# Reading a Binder Against a Bacterial META Domain, Mutation by Mutation

The target is a META domain-containing protein from Corynebacterium, and the chain shown may be one domain of a longer protein. The binder is an antibody Fv, one heavy-chain and one light-chain variable domain. Every structure here is modelled, and every verdict on binding comes from computed predictions, not from affinities measured in a lab.

Target: MSDTSPDSPTDSPTDFTGTWVDPDGKGYLSFDGDGGITGSDACNGITTTYSVDGTTATVEPFPTTMMACGDGWSQWLLGVSTVELGDGALTVLGRDGEELGTLVPGSEPGDKPE

Starting binder: VH: QVQLVQSGAEVKKPGSSVKVSCKASGDTFNNYIYSWVRQAPGQGLEWMGGILPIYDVTNYAPKFQDTVTITADKSTNTVYMEMRSLRSEDTAVYYCASLSSSSDRKNALDPWGQGTLVTVSS VL: QSALTQPASVSGSPGQSITISCTGTSSDVDLLDFVSWYQQHPGKAPKLMIFDDSKRPSGVSNRFSGSKSGNTASLTISGLQVEDEADYYCSSLDFNNSETVFGGGTKLTVL

Here is the predicted structure of the unmutated complex.
Amino acid sequence: MSDTSPDSPTDSPTDFTGTWVDPDGKGYLSFDGDGGITGSDACNGITTTYSVDGTTATVEPFPTTMMACGDGWSQWLLGVSTVELGDGALTVLGRDGEELGTLVPGSEPGDKPE
Amino acid sequence: QVQLVQSGAEVKKPGSSVKVSCKASGDTFNNYIYSWVRQAPGQGLEWMGGILPIYDVTNYAPKFQDTVTITADKSTNTVYMEMRSLRSEDTAVYYCASLSSSSDRKNALDPWGQGTLVTVSS
Amino acid sequence: QSALTQPASVSGSPGQSITISCTGTSSDVDLLDFVSWYQQHPGKAPKLMIFDDSKRPSGVSNRFSGSKSGNTASLTISGLQVEDEADYYCSSLDFNNSETVFGGGTKLTVL
């Protein structure tokens, strides 16, 4: 018996915690595991909070500079309202429940876009 | 190219609300970011907030965030600015202006609407 | 209250060059991401003259140029014409409050 580390803080290793990247752009969201989100649509910064209900996380509305950019711009991330965890990916939904895009796991936190 | 046409002048009493419209011409309404900017008589320009209609994303200057609501109606290509609890110092010309969300122009409000005078007096 | 400082007025004679400055008012306001300049004649809506520090929209005379150094942006108008008499506003992004800000405006008089 060598369990000195309770599993309650990570009893859901497929939870929202971590960095989730747009495979078709440079946008990302990083969930800190404690209700915080940082990220970027690759043009505008994102800082907000989330709350979890089952496999759904609700993202609080957040202010943004609303800049327009070119290549690699994941503009749809600005519309995030909820995310659904399934099959190792996040389905990102807008305010009307419409699917905006998909985020997939990135590397550890040091793998964020520059 | 988009053109912005705003609703006509309004005269309001203190404590009431006003809703100004800004109709965009063209079939690319969702590809634009729209801002509201006001200018009190003899004063400078003051950014109030903006909207990206395609995702219904809004942002407000802190000064206006409790009294202003910006909305869009995609079916009519129209953006609205509603200001509540009007005071006499809210007398100003209110402009809408746009920025193409598909261009690489980060801070470039062009074009502007013609402006809507809102007068708040007893 | 403007986070960007412009001189209240500047003047010049036809044919001369003039420069209007725009300076961030605190270290917490990073003036200098994507400065734009607007011209406004009396009774008219503002018109975009310069965007993203130094770029001109199609249809704007090359007599208008923008530049930025440190926390100060400048609009230069060469070959000054009577029609250039107007108010000029700078604008920048304020990343701390996620908003767009305008300078207080500069009245240009052509003498």

## The site: a loop, a helix and a strand

Residues are numbered sequentially along each chain. The binder sits on a target loop running from P63 to C69, rich in threonine and methionine, and on a neighboring helix that includes Q75, W76 and L78. Target W73, R95 and L100 fill in the edges.

In the starting model, heavy-chain I33 meets the methionines M66 and M67, while L52, Y55 and V57 cover the helix. D56 forms a salt bridge with target R95, and N59 hydrogen-bonds to the backbone of T64. The light chain brings F34, L93 and F95 to M67, and S98 to P63 and T64.

## Heavy-chain CDR3 over A68

The first mutant is S100D + R105I, both in heavy-chain CDR3. In the parent sequence, S100 and R105 each lightly graze target A68. The S100D + R105I variant, modelled in complex with the target, is seemingly a stronger binder, so both mutations are carried forward. I105 now forms a backbone-to-backbone hydrogen bond with A68, while D100 still only grazes it. One likely reason is that a greasy side chain suits the surface around A68 better than a charged arginine, though the pair was modelled together and the credit can't be divided.

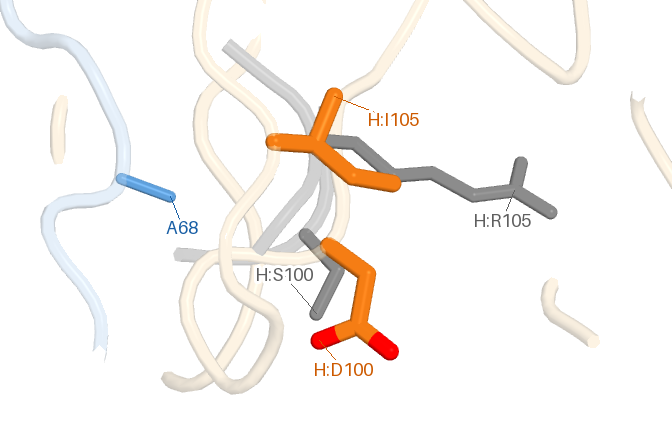
Heavy-chain S100D and R105I beside target A68, with the old side chains in gray, the new ones in orange and the target in blue. Only one of the repeated predictions is pictured each time, with dashes for its possible hydrogen bonds; the text goes by what most predictions agree on, which may be fewer bonds.

## The light chain against the methionine loop

Next comes heavy-chain I105Y + light-chain F95I. I105 holds that backbone hydrogen bond to A68, and F95 packs against T65 and M67. The thing to know about this pair is that it is predicted to weaken the interaction with the target, and the parent sequence stays. Neither Y105 nor I95 keeps a steady contact. Isoleucine has no aromatic ring to lay against M67, which may be part of the loss.

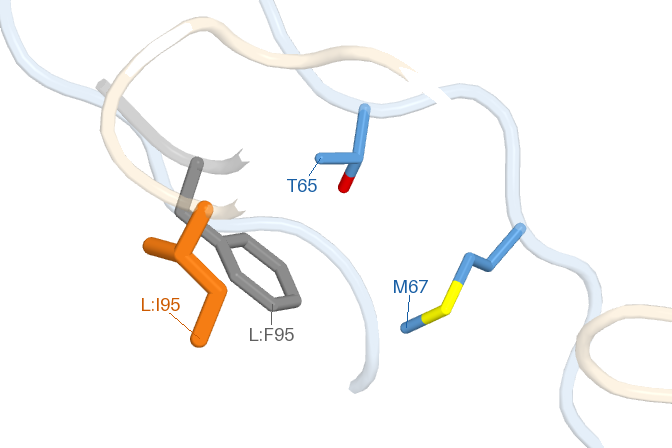
Light-chain F95I near target T65 and M67.

The next mutant stays in light-chain CDR3 with L93Y + S98G. L93 rests on M67, and S98 on P63 and T64. If both mutations were made, binding would probably be badly compromised, according to the prediction, so neither is kept. The model gives no trustworthy placement for the mutant, so there are no new contacts to explain the drop.

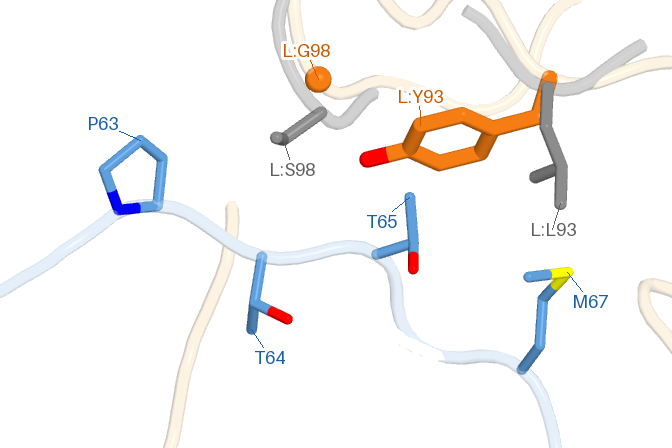
Light-chain L93Y and S98G near target P63, T64, T65 and M67.

## From the methionines to the helix

Heavy-chain I33T + S101T trims one greasy residue and adds a methyl group to another position. I33 packs against M66, and S101 against W73. The double mutant, modelled in complex with the target, is seemingly no different as a binder, and the parent sequence is unchanged. T33 only skims M66, while T101 stays on W73. The prediction appears to tolerate a smaller, more polar residue at 33, at least in this company.

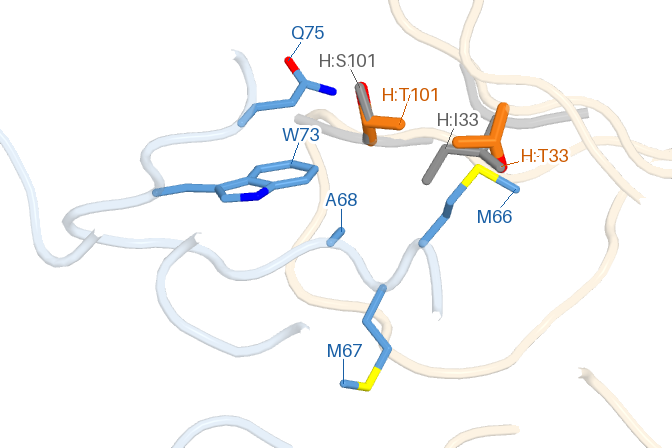
Heavy-chain I33T and S101T near target M66, M67, A68, W73 and Q75.

Heavy-chain Y55S + K106E follows. Y55 spreads across Q75, W76 and L100, and K106 packs against C43 and M67. The thing to know about this mutant is that its interaction with the target is expected to be weaker, so the parent sequence remains. S55 reaches only W76, and E106 does little more than graze A68 and G70. I33 and L52 pick up contacts with W73, without rescuing the prediction. Serine is probably too small to replace the broad aromatic surface of tyrosine.

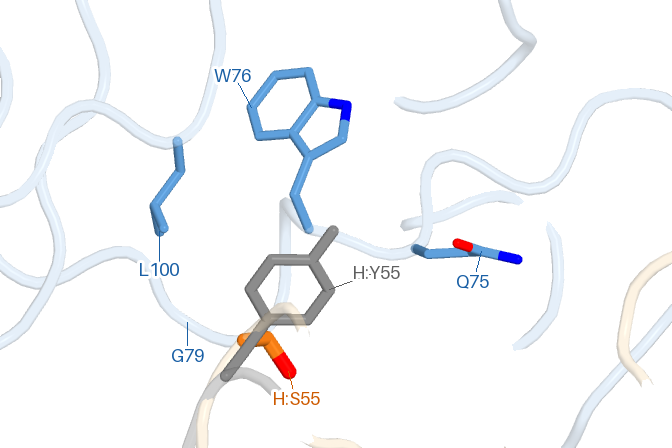
Heavy-chain Y55S near target Q75, W76, G79 and L100.

Heavy-chain N59K + D104N changes charge at two places. N59 packs on P63 and hydrogen-bonds to the backbone of T64, and D104 packs on G70. If this pair were introduced, binding would probably be compromised, and the parent sequence holds. Yet K59 gains contacts: it hydrogen-bonds to the backbone of F62 and L78 and packs on T64 and M66 too. N104 stays on G70. The backbone hydrogen bond between I105 and A68 disappears, but the contacts don't settle why the prediction falls.

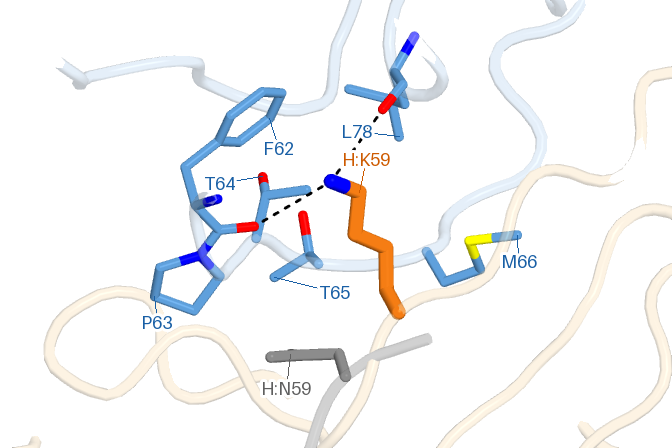
Heavy-chain N59K near target F62, P63, T64, T65, M66 and L78.

Heavy-chain L52P + D104E is next. L52 packs on Q75 of the helix, and D104 on G70. This double mutant, modelled with the target, is seemingly a much weaker binder, and it is set aside. Its placement can't be trusted, so no contacts can be read from it. Proline restricts the backbone, which may disturb CDR2, but that is only a guess.

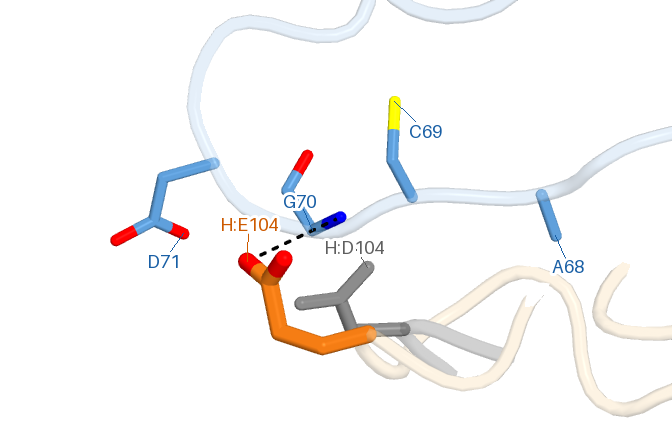
Heavy-chain D104E near target A68, C69, G70 and D71.

## Heavy-chain CDR3 and its neighbors

Heavy-chain L99T + S101I swaps a greasy residue for a polar one and does the reverse two positions along. L99 grazes A68, and S101 packs on W73. The thing to know about this pair is that it is predicted to weaken the interaction with the target, so the parent sequence stands. T99 still grazes A68 and I101 still packs on W73, so the mutated positions look much the same. The losses lie elsewhere, including the contact between L52 and Q75, and the cause is unclear.

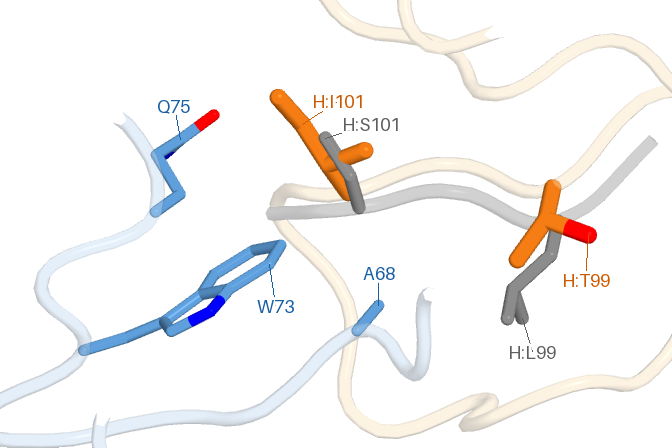
Heavy-chain L99T and S101I near target A68, W73 and Q75.

Heavy-chain S103M + light-chain F34L comes next. S103 skims A68, C69 and G70, while F34 packs on M67. If these mutations were made, binding would probably be untouched, by the same predictions, and neither is carried forward. M103 settles on nothing steady, but L34 stays on M67. Leucine is also greasy, which likely suits the methionine well enough.

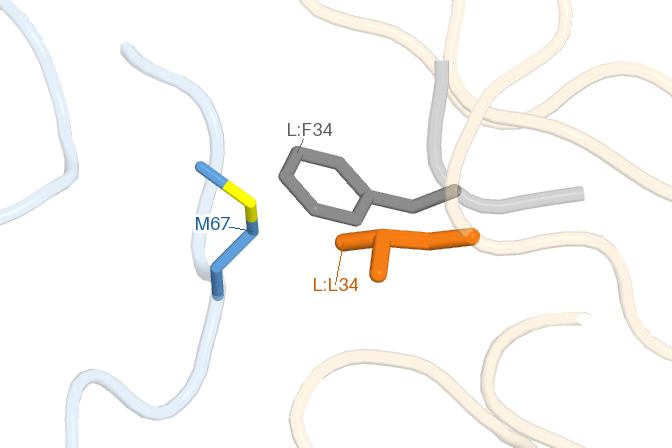
Light-chain F34L near target M67.

The light-chain pair F34R + F95L returns to the same methionine. F34 packs on M67, and F95 on T65 and M67. The mutant, modelled in complex with the target, is seemingly a weaker binder, and the parent sequence stays. R34 instead hydrogen-bonds to the backbone of E114, and L95 merely grazes T65. Both contacts with M67 are gone, and a charged arginine is a poor stand-in for a greasy ring there.

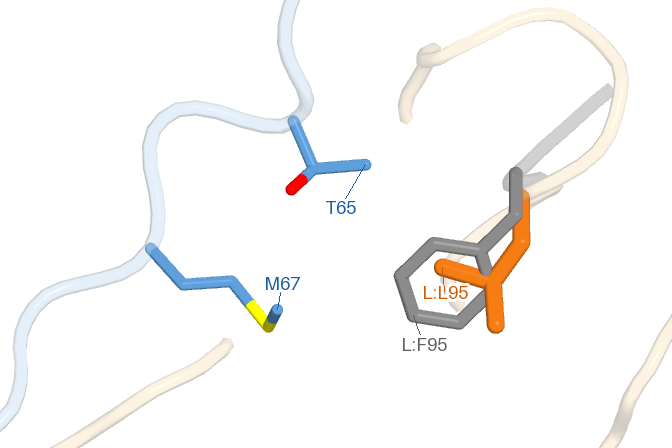
Light-chain F95L near target T65 and M67.

Heavy-chain G50I + S103I adds greasy bulk twice. G50 grazes M66, and S103 grazes A68, C69 and G70. The thing to know about this mutant is that it is expected to leave the interaction with the target about as it was, so the parent sequence is kept. I50 now packs on M66, while I103 only brushes A68. Extra greasy contact at 50 brings no predicted gain here.

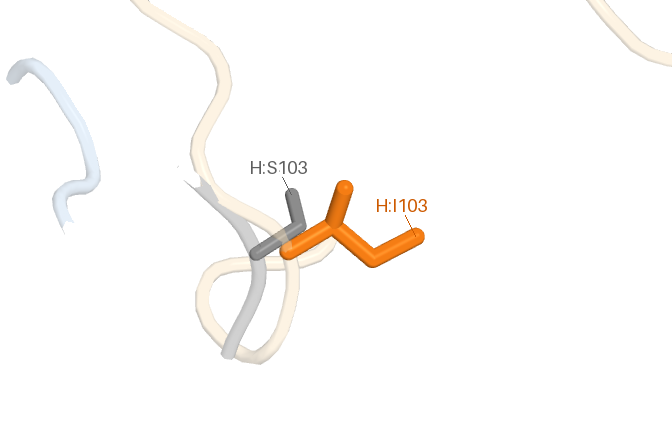
Heavy-chain S103I, with no target residue close enough to be drawn.

## The P63 and T64 edge

Heavy-chain N59L + light-chain L93V touches both sides of the loop. N59 packs on P63 and hydrogen-bonds to the backbone of T64, and L93 packs on M67. If the two were made together, binding would probably be compromised, and the parent sequence remains. L59 packs on T64 and M66 but cannot make the side-chain hydrogen bond, a plausible part of the cost. V93 still reaches M67, and T65 as well.

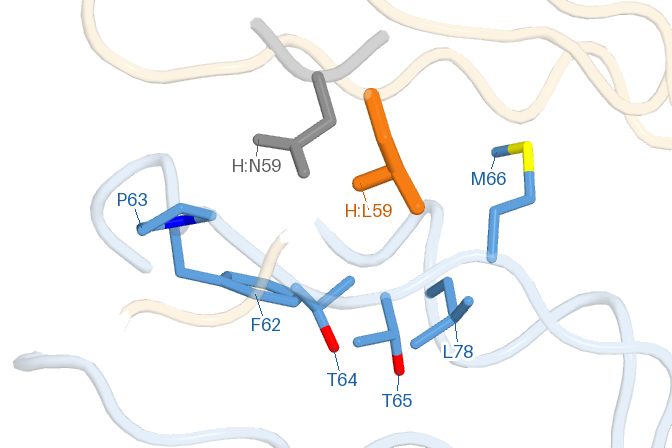
Heavy-chain N59L near target F62, P63, T64, T65, M66 and L78.

Heavy-chain S101T + light-chain S98L is the next pair. S101 packs on W73, and S98 on P63 and T64. This mutant, modelled with the target, is seemingly a stronger binder, and both mutations join the parent sequence. T101 now touches A68 as well as W73, and L98 stays on P63 and T64 with a larger, greasier side chain. That extra surface may help against the proline, though the two changes are not separated.

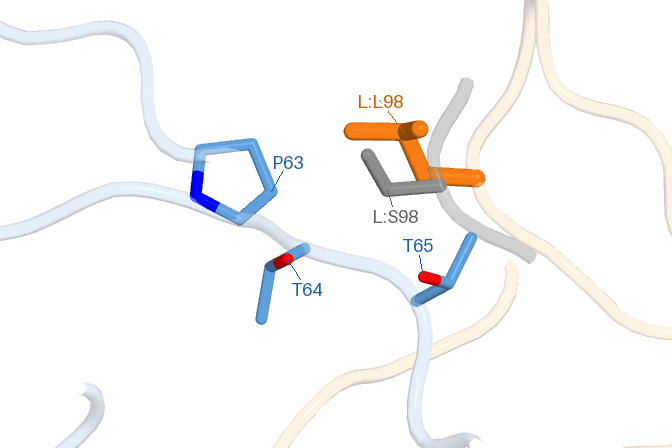
Light-chain S98L near target P63, T64 and T65.

## The helix face

Heavy-chain L52Q + Y55D puts polar groups over the helix. L52 packs on Q75, and Y55 on Q75, W76 and L100. The thing to know about this pair is that it is predicted to weaken the interaction severely, so the parent sequence stays. Q52 both packs on and hydrogen-bonds to Q75, but D55 touches only G79, and the whole pose shifts. A small, charged aspartate likely makes a poor substitute for tyrosine beside W76 and L100.

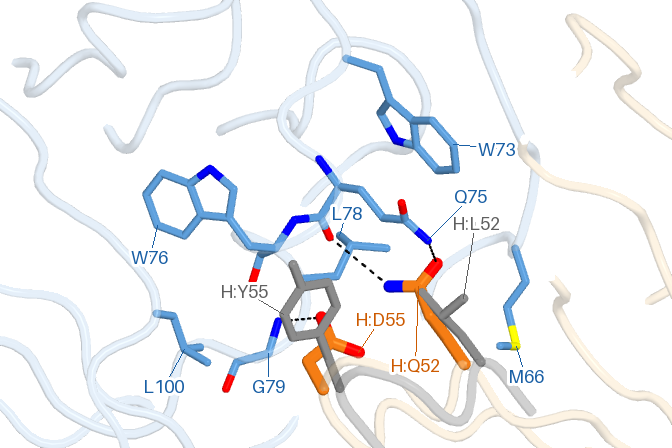
Heavy-chain L52Q and Y55D near target M66, W73, Q75, W76, L78, G79 and L100.

Heavy-chain V57I + K106S follows. V57 packs on L78, and K106 has a backbone-to-backbone hydrogen bond with A68. If this pair were adopted, binding would probably be compromised, so it is not carried forward. I57 gains W76 and G79, and S106 keeps the backbone hydrogen bond. The listed contacts look no poorer, and they don't explain the result.

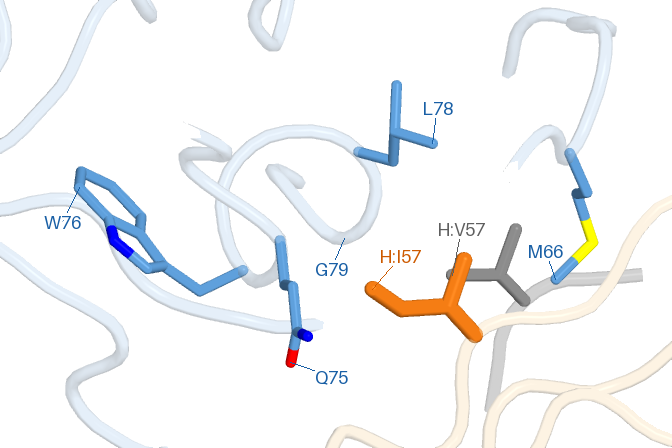
Heavy-chain V57I near target M66, Q75, W76, L78 and G79.

## Reshaping greasy side chains

Heavy-chain I51L + light-chain L98I exchanges greasy residues for others of equal size. I51 grazes M66, and L98 packs on P63 and T64. The double mutant, modelled in complex with the target, is seemingly no different as a binder, and the parent sequence stays. L51 still grazes M66, and I98 adds T65 to its contacts. Either greasy shape seems acceptable at 98, although D56 now sits near the like-charged D96 of the target.

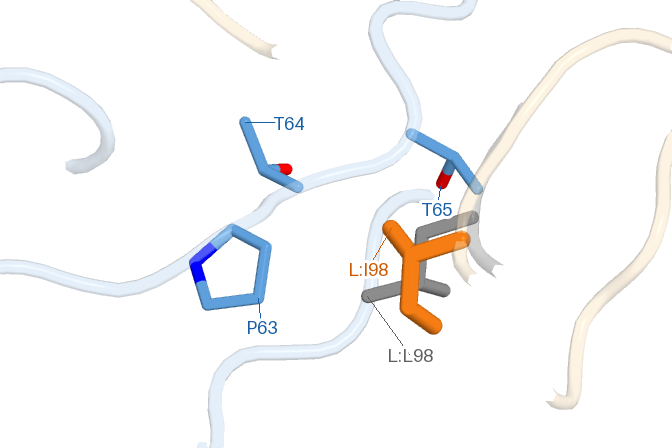
Light-chain L98I near target P63, T64 and T65.

The best design therefore carries heavy-chain S100D, S101T and R105I with light-chain S98L. It is predicted to bind far better than the starting design.

Final binder: VH: QVQLVQSGAEVKKPGSSVKVSCKASGDTFNNYIYSWVRQAPGQGLEWMGGILPIYDVTNYAPKFQDTVTITADKSTNTVYMEMRSLRSEDTAVYYCASLDTSSDIKNALDPWGQGTLVTVSS VL: QSALTQPASVSGSPGQSITISCTGTSSDVDLLDFVSWYQQHPGKAPKLMIFDDSKRPSGVSNRFSGSKSGNTASLTISGLQVEDEADYYCSSLDFNNLETVFGGGTKLTVL

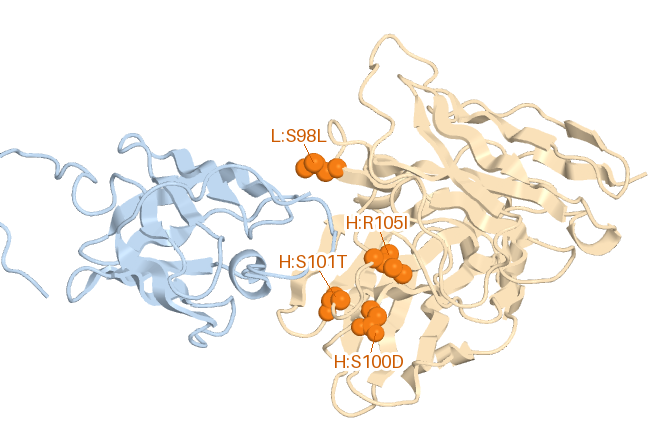
The whole final complex, with the target in pale blue, the binder in pale orange and the side chains that differ from the start as orange spheres.

## What this target wants from a binder

The predictions favor a greasy, partly aromatic surface with a few well-placed polar contacts. Over the helix, heavy-chain L52 and Y55 look most important: the mutants that replace L52 with proline or glutamine fall far, and those that replace Y55 with serine or aspartate also lose. Each carried a second mutation, so the evidence is suggestive. V57 is best left alone for now.

Against M67, the light chain should stay greasy. F34 can apparently become leucine, but the mutant with arginine there does worse. F95 looks best as phenylalanine, since the pairs with isoleucine or leucine both lose. L93 is also worth keeping.

At the P63 and T64 edge, heavy-chain N59 earns its place, as neither lysine nor leucine improves on it. Light-chain 98 suits leucine or isoleucine, while glycine appears only in a poor pair. In heavy-chain CDR3, isoleucine at 105 and threonine at 101 belong to favored designs, and K106 is safest unchanged.

Heavy-chain 33, 50, 51 and 103 seem more forgiving. Above all, avoid charge or lost bulk where the binder meets M67, W76 and L100, and don't assume that more contacts mean a better prediction: N59K and V57I both gained them in mutants that lost.